# Side-chain changes in a minibinder against a DUF2059 domain-containing protein

The target is a DUF2059 domain-containing protein. Its site is a helical surface where a hydrophobic patch is bordered by charged side chains, mostly acidic.

Target sequence: MTIFTGLKRFGAGMIVASSLAVASNAALAQELSDEHLAAARAAITALKSTDQFDAVIPGTAEQLKVNLIRANGDLQEIISATIDEEALKIVPRRSDLEKEAAAIYAKSFTKEELTAIADFYNSPAGKKLIDNGPLVTRELIKSAEIWSAGIARDLAENTNLALQKKIGERPKVQDEAKP

Starting binder, 94 residues: SMDKAFEKLMEKVEERFEKSDVSEEDQEEFKEDLKEAFDAIKEDIEKTDDVRVIRTAIFLNLIMFQNNYADILEEDKELKEDVIDFFMLLVKLV

Computed backbone of the complex, before any changes:
């Protein structure tokens, strides 16, 4: 298997594209102060709010491989190598998303609010909240589902009792399913 | 440092290959490609300040390496873990 030998020729190519991505960031800074955007970047970093998108370009490349190889199984090696080459060229576009994220945060929060956000999420408690957040959210959702089922049962039961009291008879739709 | 971490990885790689039936040619390609990936990442670090771009490049290089050497890495889980741990250390260090 010589696949990676072909890819060795492409390993350094994305470095040139990285320089172009850096230039794009300067254009957005003109609408907001540099200090405001810097505070936004600090808050985004502390929140890790865009970290999940670091995998988008690699993941998109893998999905494209699956799709093209399924249709062209005899071309697996050249498809994989070509996709990897092109993915490397577009890696610097990750910075475009980060620039947009900074602008979004700066438009929604003041510089002082962004500094306070960064300060909190860089604290030990803030870091723990970020790191444990997904687990805590999953457990909360499970508990809410159990609670919701109880609410639905009790509301239906209490409503039937209240309706019997008010109308003196069983609801006709429910009567068709009556015990 | 990153250079020290890479030296330690290459030591572990040599130890694993001493115990394997991987051909000498394949061993050399594996090591050469691993070094090429590391050198490319170091070049990215020198040419951009955007840590998110650097981390994206690290993830892509890891996936490319794993795909290219899947046969070797699936036969030696400890070697696979050592490679993954090195790239994840680079992600942490940037």
């Amino acid at each position: 298997m010589t696949i990676f030998t072909g890819l060795k020729r492409f390993g350094a190519g994305m470095i040139v594209a990285s320089s172009l991505a850096v230039a794009s960031n300067a254009a957005l800074a003109q609408e907001l102060s540099d200090e405001h955007l810097a505070a936004a970047r600090a808050a985004i970093t502390a929140l890790k709010s865009t970290d999940q998108f670091d995998a988008v370009i690699p993941g998109t490349a893998e999905q494209l491989k699956v799709n093209l190889i399924r249709a062209n199984g005899d071309l697996q090696e050249i498809i994989s190598a070509t996709i990897d080459e092109e993915a490397l060229k577009i890696v610097p576009r990750r910075s475009d998303l980060e620039k947009e994220a900074a602008a979004i945060y700066a438009k929604s929060f003041t510089k002082e609010e962004l500094t306070a956000i960064a300060d909190f999420y860089n604290s030990p408690a803030g870091k723990k909240l970020i790191d444990n957040g997904p687990l805590v959210t999953r457990e909360l959702i499970k508990s809410a589902e159990i609670w919701s089922a109880g609410i639905a049962r009790d509301l239906a039961e209490n409503t039937n009792l209240a309706l019997q009291k008010k109308i003196g008879e069983r609801p006709k739709v429910q009567d068709e399913a009556k015990p | 440092s990153m250079d020290k971490a890479f030296e330690k990885l290459m030591e572990k790689v040599e130890e694993r290959f001493e115990k394997s039936d991987v051909s000498e040619e394949d061993q050399e390609e594996f090591k050469e490609d691993l070094k090429e990936a590391f050198d490319a990442i170091k070049e990215d670090i020198e040419k951009t300040d955007d840590v998110r771009v650097i981390r994206t490049a690290i993830f892509l290089n890891l996936i490319m390496f794993q795909n290219n050497y899947a046969d070797i890495l699936e036969e030696d889980k400890e070697l696979k873990e050592d490679v993954i741990d090195f790239f994840m250390l680079l992600v942490k260090l940037v």

Every structure and outcome here reflects a computed view of the interface, and none was measured in a lab.

The starting binder met the target mainly through helix 3. Its Arg52 and Arg55 formed salt bridges with the target's acidic residues, while its Thr56, Leu60 and Met64 lay across the patch around target Pro58, Leu88 and Val91. Each trial was built on the running best and compared with it.

## Trial 1: D50T/M64V

Changing binder Asp50 to threonine and Met64 to valine made predicted binding weaker. Asp50, in the loop before helix 3, had grazed target Ser95 and Glu98, and Met64 had rested against target Asp84 and Leu88. The variant could not be placed with confidence. Valine may lack methionine's reach, but either change could have been responsible, and both were dropped.

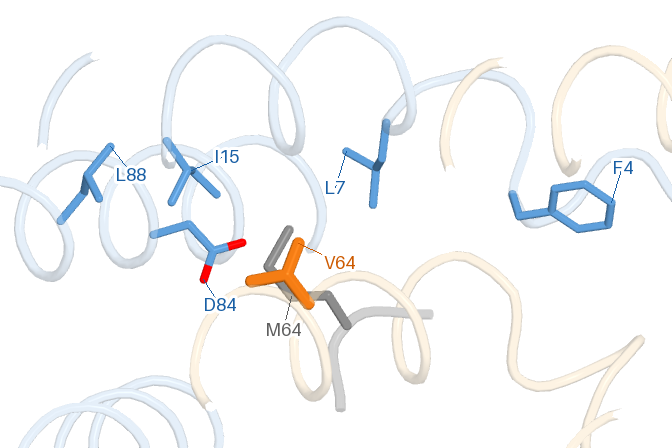
M64V near target Asp84 and Leu88, with the old side chain gray, the new one orange and target residues blue. The close-ups each come from a single predicted structure, whose polar contacts are dashed; some don't hold up in repeat predictions, and the text doesn't count them.

## Trial 2: A57L

Leucine in place of binder Ala57, on helix 3, gave stronger predicted binding and was carried forward. Alanine had only brushed target Val91, whereas leucine lightly touched Leu88 as well. The binder also shifted, and its Arg52 gained packing against target Asp51 and a salt bridge with Asp54. The benefit may have come as much from this repositioning as from the extra hydrophobic surface.

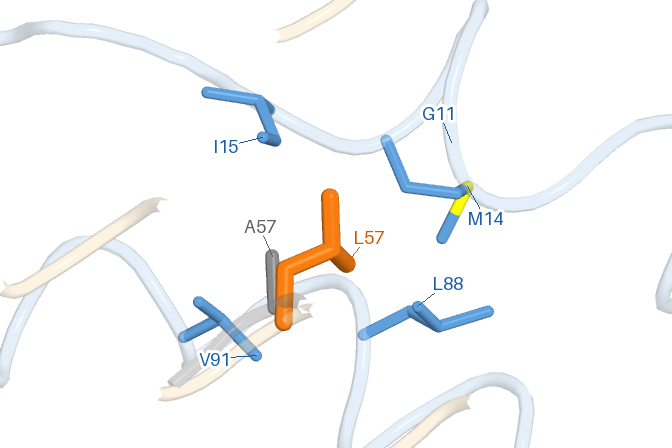
A57L beside target Leu88 and Val91.

## Trial 3: T56Y

With tyrosine replacing binder Thr56, predicted binding was weaker, so threonine stayed. This helix 3 residue had hydrogen-bonded to the backbone of target Asp54 while nestling against Ile57, Pro58, Val91 and Arg94. No reliable pose emerged for the variant. A large aromatic ring probably cannot fit there, and its hydroxyl would sit too far out to make the same bond.

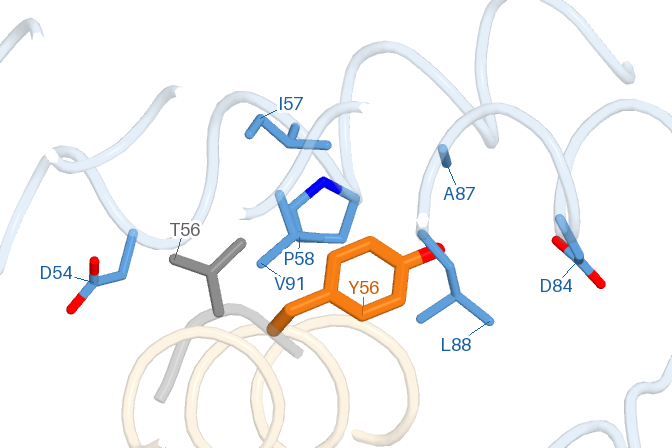
T56Y with target Asp54, Ile57, Pro58 and Val91.

## Trial 4: D50L

Swapping binder Asp50 for leucine left predicted binding much weaker, and the change was discarded. The aspartate had made only a glancing contact with target Ser95, and the variant's placement was uncertain, so the contacts do not explain a loss this large. One possibility is that aspartate stabilizes the turn into helix 3, as it often does at the start of a helix.

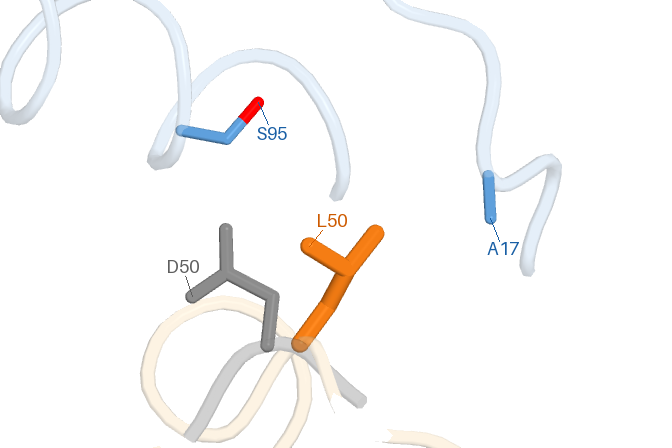
D50L near target Ala17 and Ser95, with the variant laid onto the earlier design's pose.

## Trial 5: R52H

Binder Arg52 became histidine, and predicted binding grew stronger, making this the running best. From the start of helix 3, arginine had formed salt bridges with target Asp51, Asp54 and Glu98 and a hydrogen bond to Thr50, but its charge sat close to target Arg94. Histidine fitted against Asp51, Asp54, Arg94 and Glu98, hydrogen-bonding to all but Asp51. A compact, mostly neutral ring that both donates and accepts hydrogen bonds plausibly suits this cluster of mixed charges.

Elsewhere, binder Asp50 and Val53 gained contact with target Ser95, and binder Phe59 with target Pro58. Binder Arg55 lost its salt bridge to target Asp54, and binder Thr56 its packing against target Arg94.

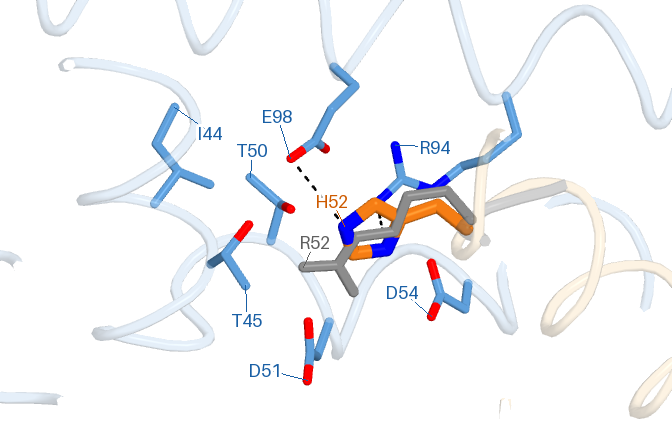
R52H among target Asp51, Asp54, Arg94 and Glu98.

## Trial 6: T56K

Putting lysine at binder position 56 produced much weaker predicted binding, and the running best stood. Threonine's backbone hydrogen bond and its packing against target Ile57, Pro58 and Val91 gave way to a complex too uncertain to interpret. Lysine is likely too long for this spot, and burying its charge among nonpolar residues would be costly.

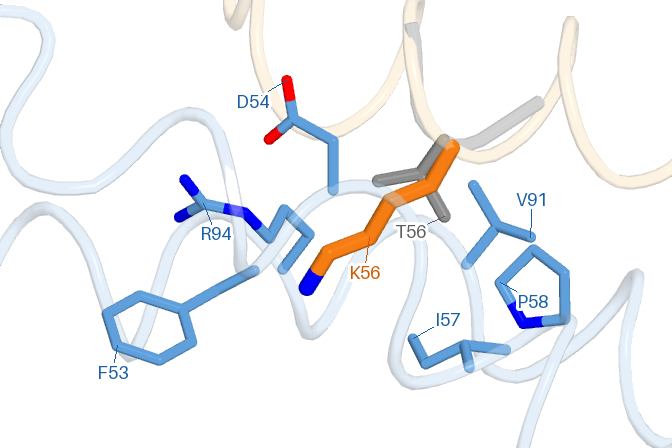
T56K near target Asp54, Ile57, Pro58 and Val91, with the variant superimposed on the earlier design's pose.

## Trial 7: E29D

Shortening binder Glu29 to aspartate left predicted binding about the same, and the change was not kept. This position is on helix 2, and neither side chain made a consistent contact with the target.

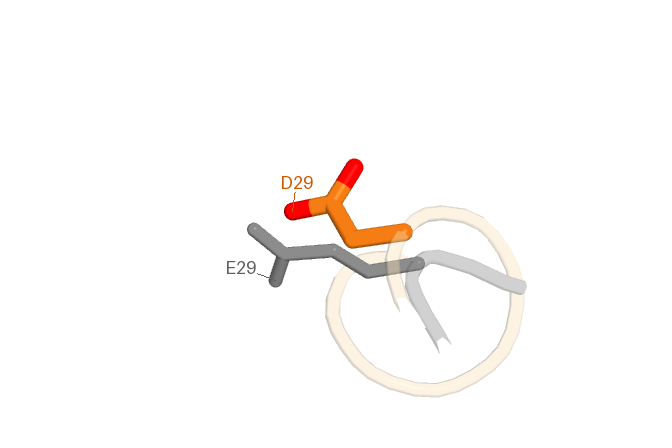
E29D, with no target residue close enough to draw.

## Trial 8: H52K

When lysine replaced binder His52, predicted binding became much weaker, so histidine was retained. Lysine formed a salt bridge with target Asp51 and a hydrogen bond to Thr50, but lost the ring's hydrogen bonds to Asp54, Arg94 and Glu98. Binder Arg55 regained its salt bridge with target Asp54, while binder Asp50 lost its packing against target Ser95. Like arginine, lysine put a positive charge beside target Arg94, and the added salt bridges apparently could not make up for that and the missing hydrogen bonds.

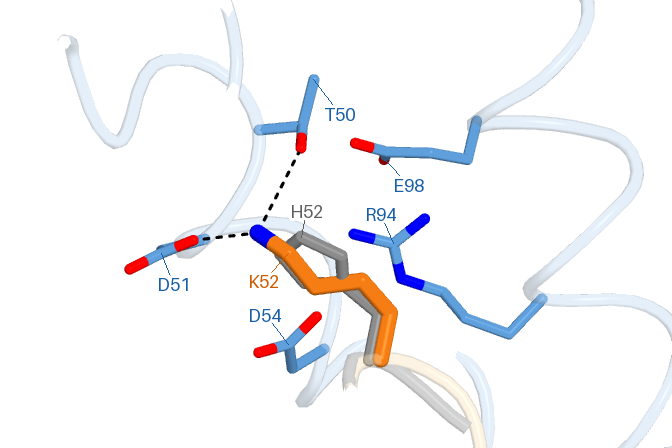
H52K among target Thr50, Asp51, Asp54, Arg94 and Glu98, with the old binder laid onto the new pose.

## Trial 9: V53D

Aspartate in place of binder Val53 made predicted binding much weaker and was rejected. Valine, early in helix 3, had lain against target Val91, Pro92, Arg94 and Ser95. Aspartate kept only the Pro92 packing and added a hydrogen bond to the Ser95 backbone. Its short side chain holds the charge close to a partly nonpolar surface, where shedding water may cost more than the new bond returns.

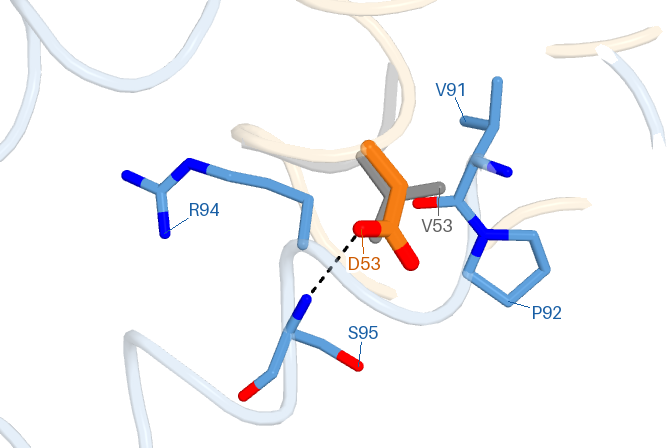
V53D beside target Val91, Pro92, Arg94 and Ser95.

## Trial 10: L60V

Trimming binder Leu60 to valine resulted in weaker predicted binding, and leucine remained. From the middle of helix 3, it had reached target Pro58, Ala87 and Leu88. Valine no longer reached Ala87, the pose moved, and binder Thr56 lost contact with target Pro58. This suggests that the patch needs leucine's length as well as its hydrophobicity.

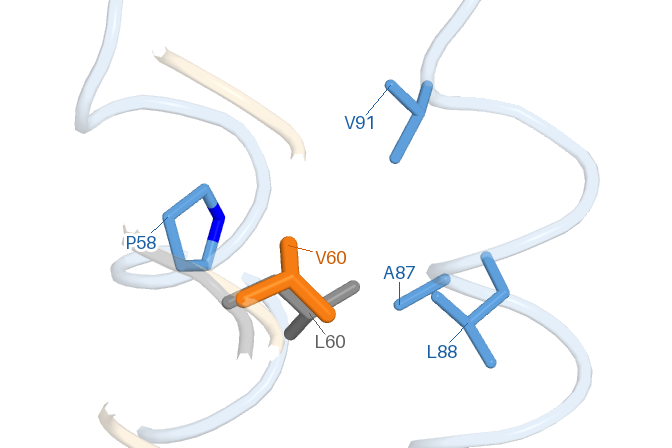
L60V facing target Pro58, Ala87, Leu88 and Val91.

## Trial 11: V53E/N61L

Binder Val53 became glutamate and Asn61 became leucine. Predicted binding was much stronger, and both changes entered the running best. Glutamate kept valine's packing against target Val91 and Pro92, though not against Arg94 or Ser95. Further along helix 3, Asn61 had made no lasting target contact, while Leu61 just reached target Leu88.

Being longer than aspartate, glutamate may lay its methylenes on the target while keeping its charge in water. Leucine may stabilize the helix or extend its hydrophobic face. Neither change was tried alone on the preceding design, so the gain belongs to the pair.

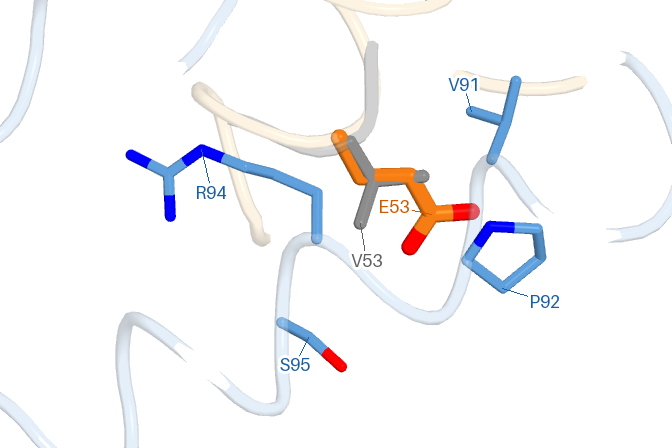
V53E beside target Val91, Pro92, Arg94 and Ser95.

## Trial 12: E29D

Binder Glu29 was again changed to aspartate, now in the updated running best, and predicted binding was essentially unchanged. As before, neither residue engaged the target steadily from helix 2, and glutamate stayed.

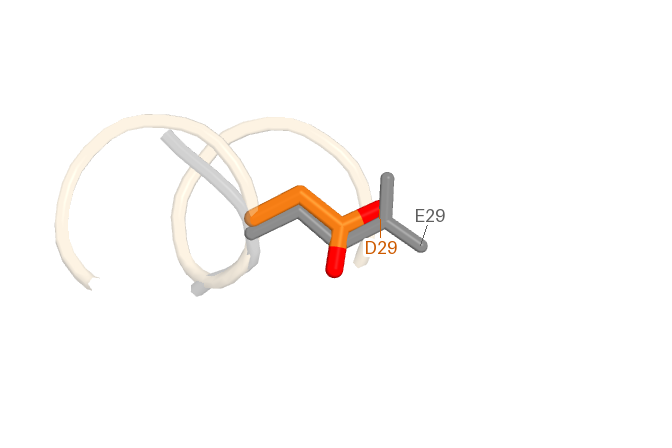
E29D, with no target residue within drawing range.

## Trial 13: H52R/T56S

Returning binder His52 to arginine while changing Thr56 to serine gave much weaker predicted binding, and neither was kept. Arginine traded histidine's hydrogen bonds for salt bridges with target Asp51, Asp54 and Glu98, again with its charge near Arg94. Serine preserved the bond to the target Asp54 backbone and touched Arg94, but lost Ile57, Pro58 and Val91, presumably for want of threonine's methyl group. Arginine had already fared worse than histidine in trial 5, so serine's share of the loss is unknown.

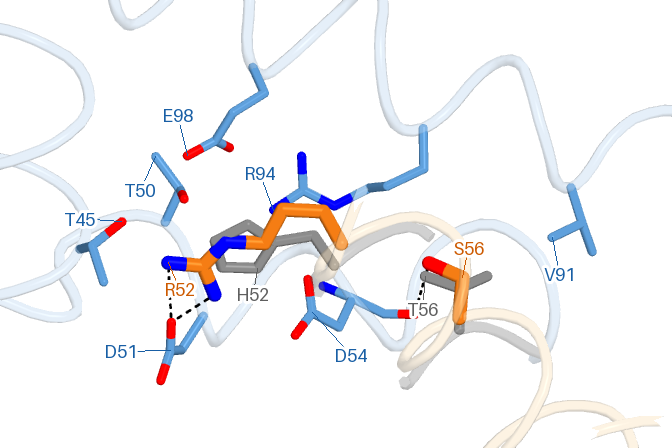
H52R/T56S with target Asp51, Asp54, Val91, Arg94 and Glu98.

## Trial 14: E53F

Phenylalanine replaced binder Glu53, and predicted binding turned much weaker, leaving glutamate in place. The ring kept the contacts with target Val91 and Pro92 and added Ile15, while binder Asp50 switched from packing against target Ser95 to hydrogen-bonding with it. These contacts do not account for the drop. Since both designs had Leu61, the comparison does show that position 53 mattered in its own right.

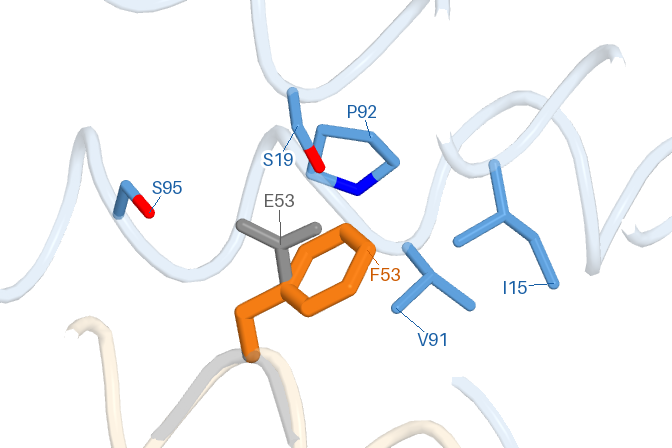
E53F near target Ile15, Val91, Pro92 and Ser95, with the old binder overlaid on the new pose.

## Trial 15: T56I

Exchanging binder Thr56 for isoleucine led to much weaker predicted binding, so the change was set aside. Isoleucine still lay against target Ile57, Pro58 and Val91, and also against Asp54 and Arg94, but it had no hydroxyl for the Asp54 backbone. Binder His52 lost its hydrogen bond and packing with target Glu98, and binder Asp50 its packing with target Ser95. The missing hydroxyl and the added bulk probably both contributed.

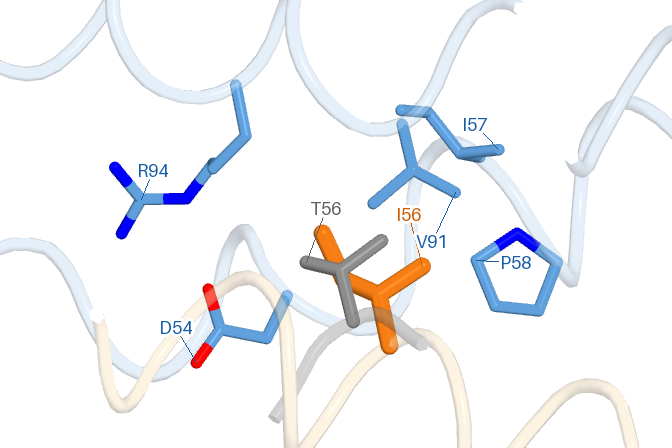
T56I among target Asp54, Ile57, Pro58, Val91 and Arg94.

## Trial 16: E46K

Lysine at binder Glu46 made no appreciable difference to predicted binding and was not adopted. Neither side chain at this helix 2 position held a contact with the target, which may be why even a charge reversal was tolerated.

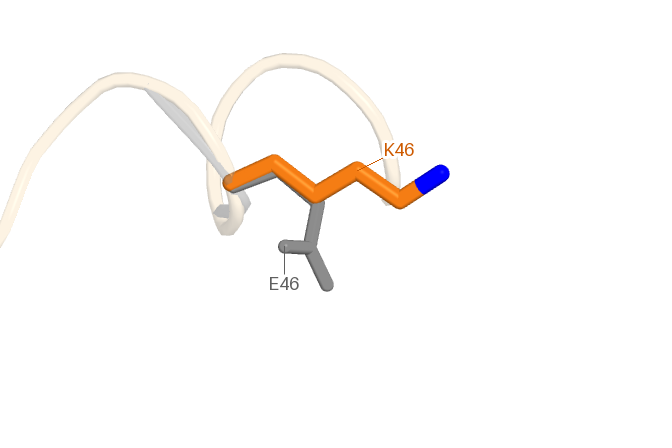
E46K, with the old binder laid onto the new pose and no target residue near enough to draw.

## The overall best: R52H/V53E/A57L/N61L

The best design came from trial 11. Its interface was modelled with confidence, and its predicted binding was much stronger than that of the start.

Final sequence: SMDKAFEKLMEKVEERFEKSDVSEEDQEEFKEDLKEAFDAIKEDIEKTDDVHEIRTLIFLLLIMFQNNYADILEEDKELKEDVIDFFMLLVKLV

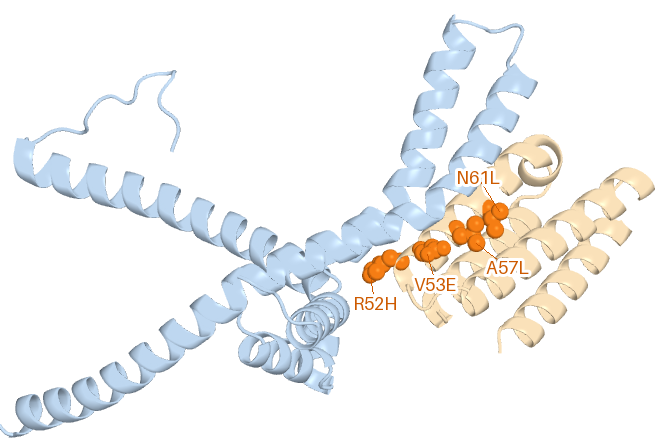
The whole final complex, with the target pale blue, the binder pale orange and the side chains that differ from the start as orange spheres.

## What this target wants from a binder

The predictions favor a helix with closely fitted polar side chains at binder positions 52 and 56. His52 hydrogen-bonded to target Asp54, Arg94 and Glu98, while Thr56 combined a hydroxyl for the target backbone with compact nonpolar packing. They also favor leucine at 57 and 60, near target Leu88, along with the Glu53/Leu61 pair and Asp50 in the preceding loop.

Binder Arg55, Phe59, Ile63, Met64 and Asn67 completed the modelled interface, adding a salt bridge to target Asp51, further packing and a hydrogen bond to target Glu62. None was varied alone, so their preferences remain open.

The predictions argue against arginine or lysine at 52, aspartate or phenylalanine at 53, and the larger tyrosine, lysine or isoleucine at 56. Leucine at 50 and valine at 60 were also disfavored, while the changes at 29 and 46, away from the interface, made little difference.